The starting design was a 92-residue minibinder against a DUF2218 domain-containing protein from Gammaproteobacteria.

Target: MSSQFQALYQSQATLHSEHVVKYLVTLCRHFARKVPATWDETQGQIEFPVGVTTLTVCEKNQTLTFVCQGDREQNVAAQRAVIDSHIDMFSRRESIALEWQATSLA

Starting binder: SLSLEEHVERAARLIRELAKYKLSELTEEEIIERFRRIYEVVKAVPEEEKEEFLRRIVKLAEKVKSESDAAAFLYSDLKSYLEEYLELKRQQ

This is the structural model for those sequences.
């Protein structure tokens, strides 16, 4: 998915948890079974068919930030929907509802 | 409380309705809401029926995946969800 010839839209959400490294690794590992994904304990990248989602951990703040990018607002929305639908499965005993910023041009 | 067949029928209706559209024909809010409603059905299925439910809706989504980019994307996502679900059960 190359975006070099089109504007990129993005939307961002940040969650706070003491388990953010686990969430990053678990999410990236699971999506890697179906799409290209790379990660370590502080950063991750998932290449969905409709765009790219990056994950960034700040251990000091105990935050995990998701940035969904795509060449159309709809492609950003599809990635947001995927993240929202899967995050609860991996968070176990935490209730997580991500608050996404309005989609804007990157 | 709904039966397994009723859950499958609810999900099937939502899946076929989404398949009528390209992602570009929907607003951001419509895309989010349509996915949310499908996954609300997934979450409502009792655990003892969840694996069979997921296998059936993934098969249904596969049948319509070529109808639109929205359907193709939904199929890929539901298949990934099923695989995650099965992996977590094996770790029990």
């Amino acid at each position: 998915m190359s975006s070099q010839f089109q504007a990129l839209y993005q939307s961002q959400a940040t969650l706070h948890s003491e388990h953010v490294v686990k969430y990053l690794v678990t999410l990236c590992r699971h999506f890697a079974r179906k799409v290209p994904a790379t990660w370590d304990e502080t950063q991750g990248q998932i290449e969905f068919p409709v765009g790219v989602t990056t994950l960034t951990v700040c251990e000091k703040n105990q935050t995990l930030t998701f940035v969904c990018q795509g060449d159309r607002e709809q492609n950003v929305a599809a990635q947001r929907a995927v993240i929202d639908s899967h995050i609860d499965m991996f968070s176990r005993r935490e209730s997580i509802a991500l608050e996404w910023q309005a989609t804007s041009l990157a | 409380s709904l039966s397994l067949e009723e859950h499958v029928e609810r999900a099937a209706r939502l899946i076929r309705e989404l398949a009528k559209y390209k992602l570009s024909e929907l607003t951001e809010e419509e895309i989010i809401e349509r996915f949310r409603r499908i996954y609300e059905v997934v979450k409502a299925v009792p655990e003892e029926e969840k694996e069979e439910f997921l296998r059936r809706i993934v098969k249904l989504a596969e049948k319509v995946k070529s109808e639109s980019d929205a359907a193709a994307f939904l199929y890929s996502d539901l298949k990934s969800y099923l695989e995650e679900y099965l992996e977590l059960k094996r770790q029990q």

The binder sat on a largely helical face of the target. Its second helix ran along the target from Glu73 to Asp88, while its fourth reached from target Val50 and Val82 across to His30, Lys34, His86, Met89 and Phe90. All structures and outcomes here are computed predictions, and real binding may differ. Each round mutated the baseline, meaning the best design so far, and was compared with it.

## Round 1: Ile32Gln and Asp77Leu

Binder Ile32 rested against target Ala77, while binder Asp77 touched target Val82 and hydrogen-bonded to target His86. After Ile32Gln and Asp77Leu, the modelled interface was plausibly less stable, and both were dropped. The variant could not be placed reliably on the target. Losing either a nonpolar contact or a hydrogen bond could have been responsible.

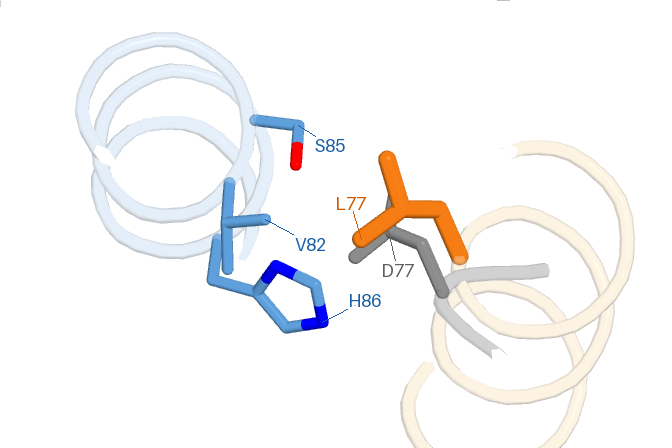
Asp77Leu beside target Val82, Ser85 and His86, with the old side chain gray, the new one orange and target residues blue. Only one of the repeated predictions is pictured each time, with dashes for its possible hydrogen bonds; only those that persist from model to model count as bonds in the text.

## Round 2: Glu28Asp

Glu28Asp shortened a second-helix side chain that lay against target Glu73, Ala77 and Thr103, hydrogen-bonding to the last. This binder was predicted to bind more weakly than the baseline and was set aside. Its position was uncertain, but aspartate may have fallen short of the threonine while keeping a negative charge near the target's glutamate.

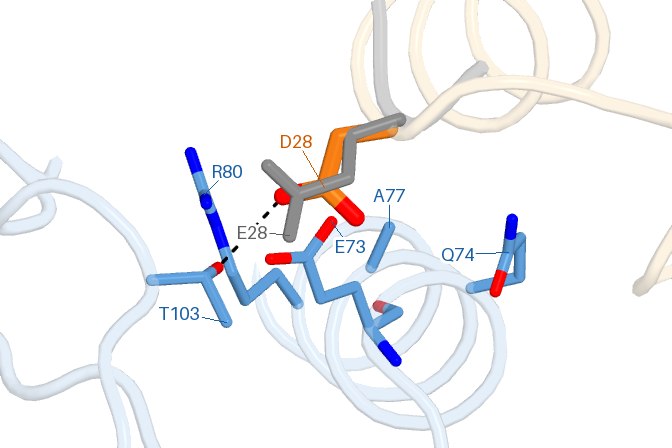
Glu28Asp with target Glu73, Gln74, Ala77, Arg80 and Thr103.

## Round 3: Tyr85Leu

Tyr85, on the binder's fourth helix, only grazed target Met89. After Tyr85Leu, the binder was expected to bind as before, so the baseline stood. Leucine made no lasting contact, and packing shifted elsewhere, growing at target Ala78 and Phe48 and shrinking at Met89. The tyrosine apparently contributed little.

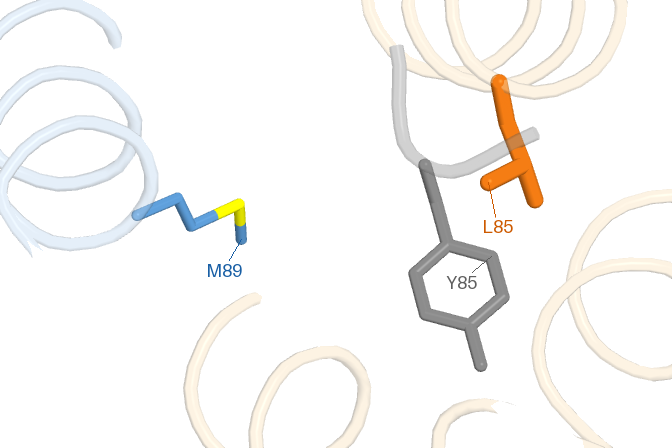
Tyr85Leu beside target Met89.

## Round 4: Ile31Tyr and Glu84Tyr

Binder Ile31 lay against target Gln74 and Ala77. Binder Glu84 touched target His30 and His86, with a hydrogen bond to the latter. I'd call Ile31Tyr with Glu84Tyr a predicted loser for binding, and neither was kept. No dependable bound arrangement emerged. A bulky ring may have crowded either site, but the pair did not show which.

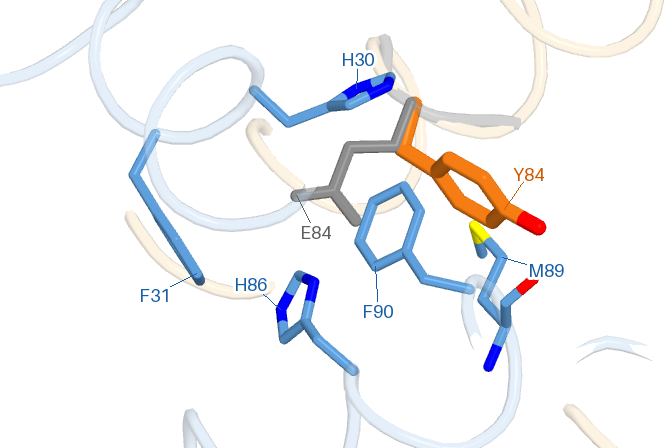
Glu84Tyr, overlaid on the earlier design's pose, with target His30, Phe31, His86, Met89 and Phe90.

## Round 5: Ile31Phe and Tyr85Leu

Ile31Phe replaced the isoleucine facing target Gln74 and Ala77, and Tyr85Leu again removed the ring brushing target Met89. For predicted binding, the pair was detrimental and was discarded. The binder's placement was unresolved. Since Tyr85Leu alone had been neutral, the likelier cause was Ile31Phe, perhaps too large for the space between the helices.

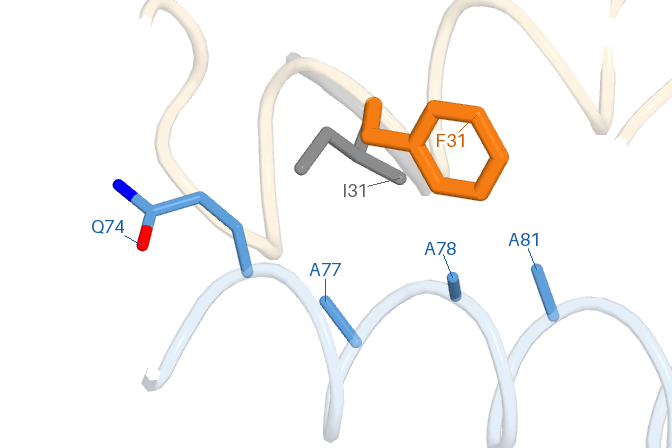
Ile31Phe, overlaid on the earlier design's pose, with target Gln74, Ala77, Ala78 and Ala81.

## Round 6: Leu23His

Leu23, in a binder loop, lightly touched target Val50, Gln74 and Asn75. According to the prediction, the Leu23His variant bound worse than the baseline, so leucine stayed. There was no trustworthy model of the complex, and such faint contacts hardly explained the loss. Leucine might have helped hold the loop in shape.

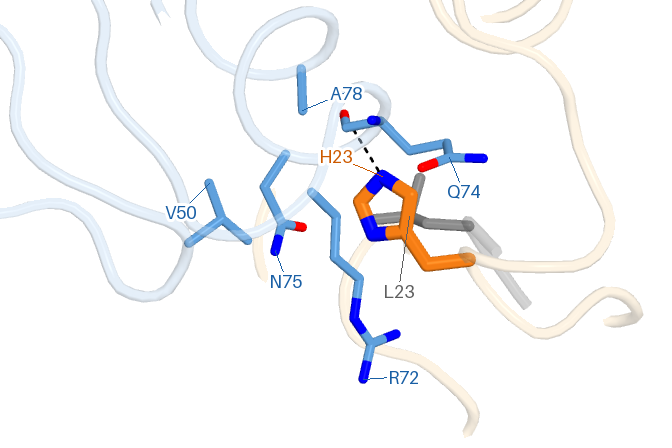
Leu23His with target Val50, Arg72, Gln74, Asn75 and Ala78.

## Round 7: Leu88Gln

Leu88, late in the binder's fourth helix, leaned on target Met89 and Phe90. After Leu88Gln, the computed interface was plausibly as stable as before, and the baseline was unchanged. Glutamine only skimmed those residues, suggesting that this peripheral hydrophobic contact was dispensable.

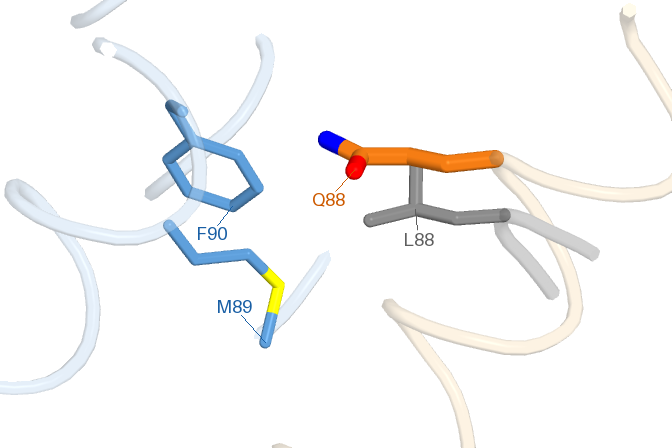
Leu88Gln beside target Met89 and Phe90.

## Round 8: Leu2Glu

Leu2Glu added a charge near the binder's amino terminus, where leucine had no consistent contact with the target. This binder was predicted to bind as strongly as the baseline and was not adopted. Glutamate found no partner either, probably because it lay too far from the interface.

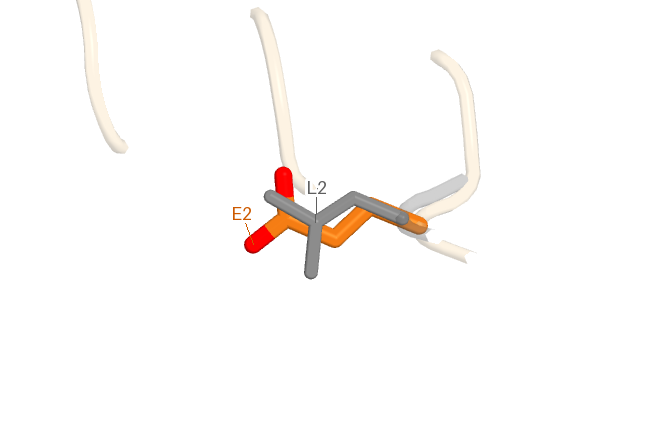
Leu2Glu, with no target residue near enough to draw.

## Round 9: Glu28Ser and Tyr39Glu

On the binder's second helix, Glu28 met target Glu73, Ala77 and Thr103, and Tyr39 covered target Ser85. After Glu28Ser and Tyr39Glu, the binder was expected to bind more loosely, and both were rejected. No clear binding mode emerged. Serine may have been too short to reach target Thr103, or the new glutamate a poor substitute for a ring.

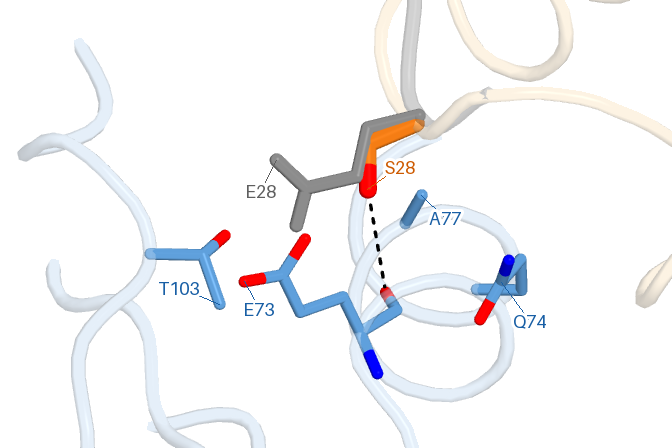
Glu28Ser with target Glu73, Gln74, Ala77 and Thr103.

## Round 10: Glu28Gln

Glu28Gln removed the charge from the side chain that hydrogen-bonded to target Thr103 and sat near target Glu73. I'd call it neutral for predicted binding, and the baseline stood. Glutamine preserved the packing and hydrogen bond without the like-charge pairing. Taken with the aspartate result, this suggested that reach mattered more than charge.

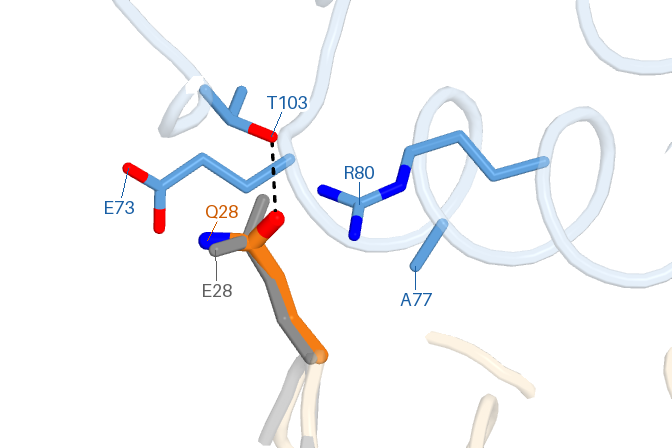
Glu28Gln with target Glu73, Ala77, Arg80 and Thr103.

## Round 11: Tyr39Asp and Glu83Trp

Binder Tyr39 lay over target Ser85, and binder Glu83 formed a salt bridge with target Lys34. For modelled binding, Tyr39Asp with Glu83Trp was detrimental, and neither went forward. The complex was too uncertain to interpret. Both variants with an acid at binder position 39 had now fared poorly, though neither isolated that change.

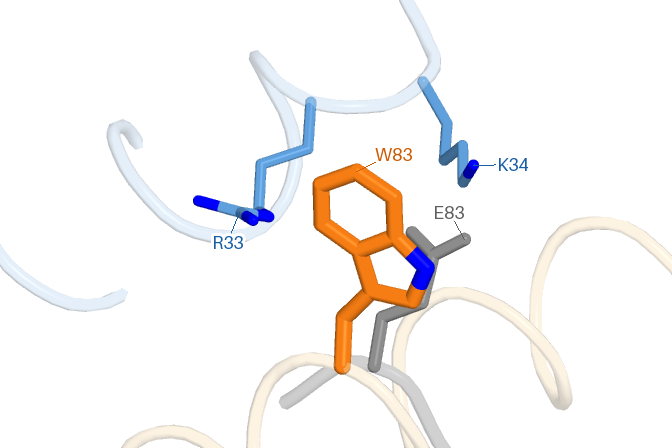
Glu83Trp beside target Arg33 and Lys34.

## Round 12: Asp77Ser and Glu83Asp

Asp77Ser trimmed the residue facing target Val82 and His86, while Glu83Asp shortened the partner of target Lys34. According to the prediction, this variant bound better, and it became the baseline.

Binder Asp83 kept the salt bridge, Ser77 only brushed target Val82, Ser85 and His86, and binder Ser80 gained a backbone hydrogen bond with target His30. Smaller side chains may have let the fourth helix settle more comfortably, but neither mutation could be credited alone.

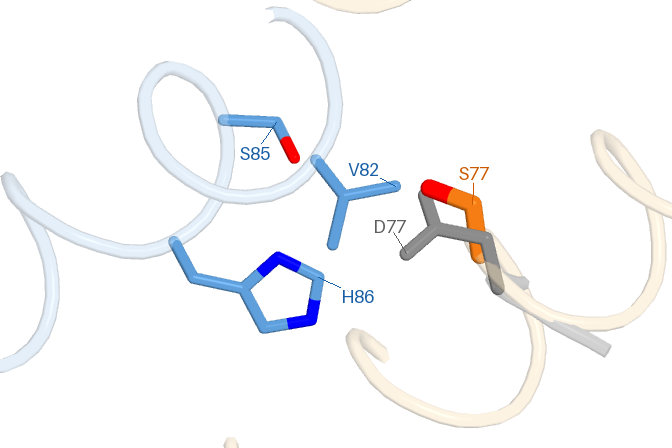
Asp77Ser with target Val82, Ser85 and His86.

## Round 13: Glu84Phe

Binder Glu84 now hydrogen-bonded to target His30 and lay against it, Met89 and Phe90. After Glu84Phe, the modelled interface was plausibly far more stable, and the mutation was carried forward. The ring gave up the hydrogen bond but kept those neighbours and added target Thr26, Leu27 and His86. It probably filled a largely hydrophobic, aromatic pocket more completely.

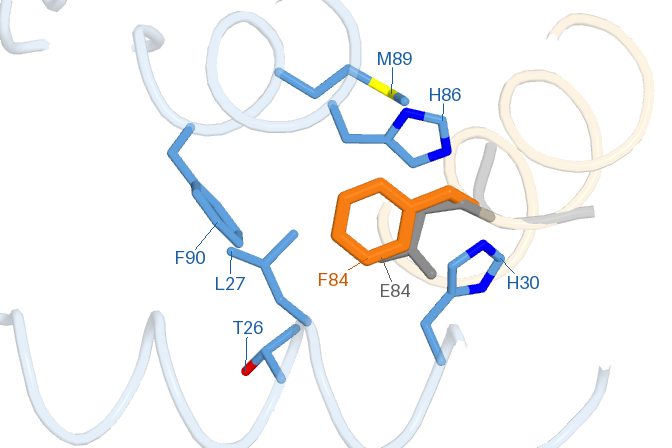
Glu84Phe among target Thr26, Leu27, His30, His86, Met89 and Phe90.

## Round 14: Phe84Ser

Phe84Ser exchanged the ring in that pocket for a small polar group. This binder was predicted to bind far more weakly than the baseline, so phenylalanine stayed. Serine reached only target His30 and Met89, and binder Ile32 lost touch with target Arg80. Much of the pocket was presumably left empty.

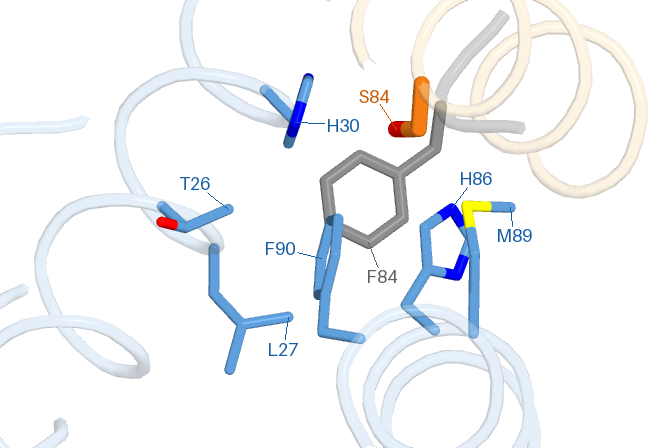
Phe84Ser among target Thr26, Leu27, His30, His86, Met89 and Phe90.

## Round 15: Asp83Trp and Phe84Asn

Binder Asp83 paired with target Lys34, next to the pocket-filling binder Phe84. After Asp83Trp and Phe84Asn, the binder was expected to bind far more loosely, and both were dropped.

Tryptophan lay against target Arg33 and Lys34 without a salt bridge. Asparagine hydrogen-bonded to target His30 and touched Met89 and Phe90, while binder Ser80 lost its hydrogen bonds to that histidine. Given the previous round, removing the phenylalanine probably explained much of the loss.

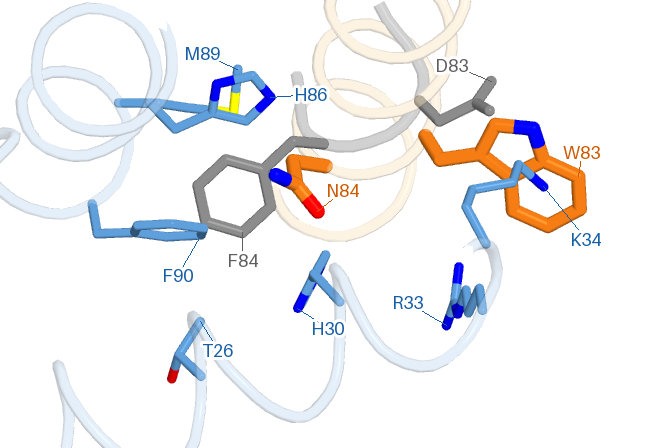
Phe84Asn and Asp83Trp with target Thr26, His30, Arg33, Lys34, His86, Met89 and Phe90.

## Round 16: Ser76Phe

Ser76, on the binder's fourth helix, had no persistent target contact. For predicted binding, Ser76Phe was beneficial, and it joined the baseline. The ring nestled against target Phe31, Val35, Phe48 and Pro49, and binder Phe73 also reached that proline. The gain likely came from burying an underused hydrophobic patch.

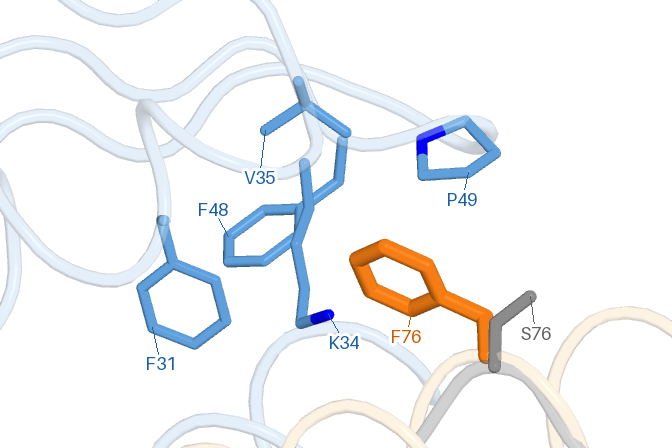
Ser76Phe with target Phe31, Lys34, Val35, Phe48 and Pro49.

## Round 17: Ser80Thr and Phe84Glu

Binder Ser80 hydrogen-bonded to target His30 and His86 and touched Lys34, while binder Phe84 occupied its pocket. After Ser80Thr and Phe84Glu, the computed interface was plausibly as stable as before, so the baseline remained.

Threonine packed against target His30, Phe31, Lys34 and His86. Glutamate touched target Met89 and Phe90, hydrogen-bonded to His30 and formed a salt bridge with Arg33. Binder Tyr39 also gained a hydrogen bond to target His86. Together these may have offset losing the ring and a salt bridge between binder Asp69 and target Arg72.

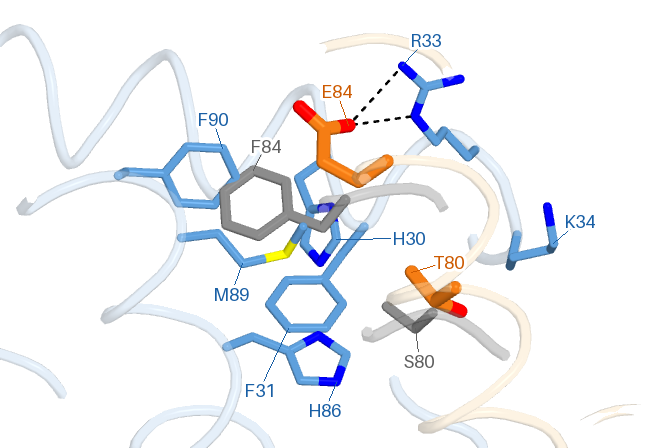
Phe84Glu and Ser80Thr with target His30, Phe31, Arg33, Lys34, His86, Met89 and Phe90.

## Round 18: Phe73Ile

Phe73, on the binder's fourth helix, contacted target Pro49, Val50, Ala78 and Val82. According to the prediction, the Phe73Ile variant bound no differently from the baseline, which was retained. Isoleucine kept all but target Val50, and new hydrogen bonds to target Ser85 and His86 accompanied scattered losses elsewhere. A smaller hydrophobic residue seemed sufficient.

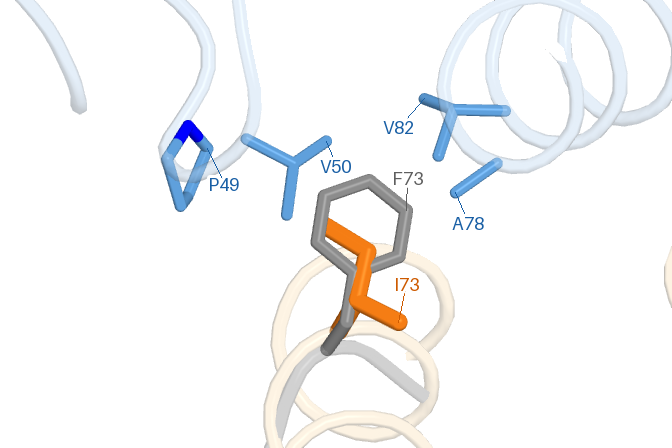
Phe73Ile with target Pro49, Val50, Ala78 and Val82.

## Round 19: Glu47Gln

Glu47, on the binder's third helix, formed a salt bridge with target Arg92. I'd call Glu47Gln neutral for predicted binding, and it was not kept. Glutamine scarcely reached the arginine. The bridge was probably worth little, as is common where water competes for charged groups.

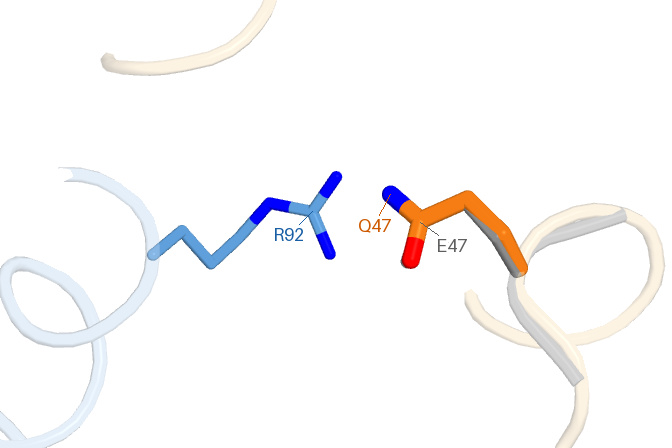
Glu47Gln beside target Arg92.

## What this target wants from a binder

The best design came from round 16 and carried Ser76Phe, Asp77Ser, Glu83Asp and Glu84Phe. It was predicted to bind far better than the start, with a confidently modelled interface.

Final binder: SLSLEEHVERAARLIRELAKYKLSELTEEEIIERFRRIYEVVKAVPEEEKEEFLRRIVKLAEKVKSESDAAAFLYFSLKSYLDFYLELKRQQ

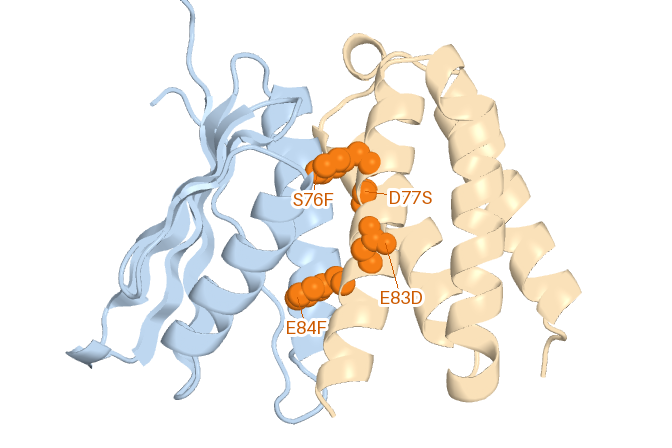
The final complex, with the target pale blue, the binder pale orange and side chains that differ from the start as orange spheres.

The predictions favored two phenylalanines on the binder's fourth helix: one at 84, in the pocket lined by target Leu27, His30, His86, Met89 and Phe90, and one at 76, against target Phe31, Val35, Phe48 and Pro49. They also favored a small serine at binder position 77 together with an aspartate at 83 facing target Lys34. Binder position 73 accepted either phenylalanine or isoleucine, and position 28 suited a polar side chain long enough to reach target Thr103. The mutations tested singly at binder positions 2, 47, 85 and 88 mattered little.

The predictions argued against shortening binder residue 28, putting histidine at 23, or placing small polar residues at 84, where glutamate matched phenylalanine only in the variant that also carried Ser80Thr. Aromatic rings at binder position 31 and acids at 39 also looked best avoided, although both were tested only alongside other mutations.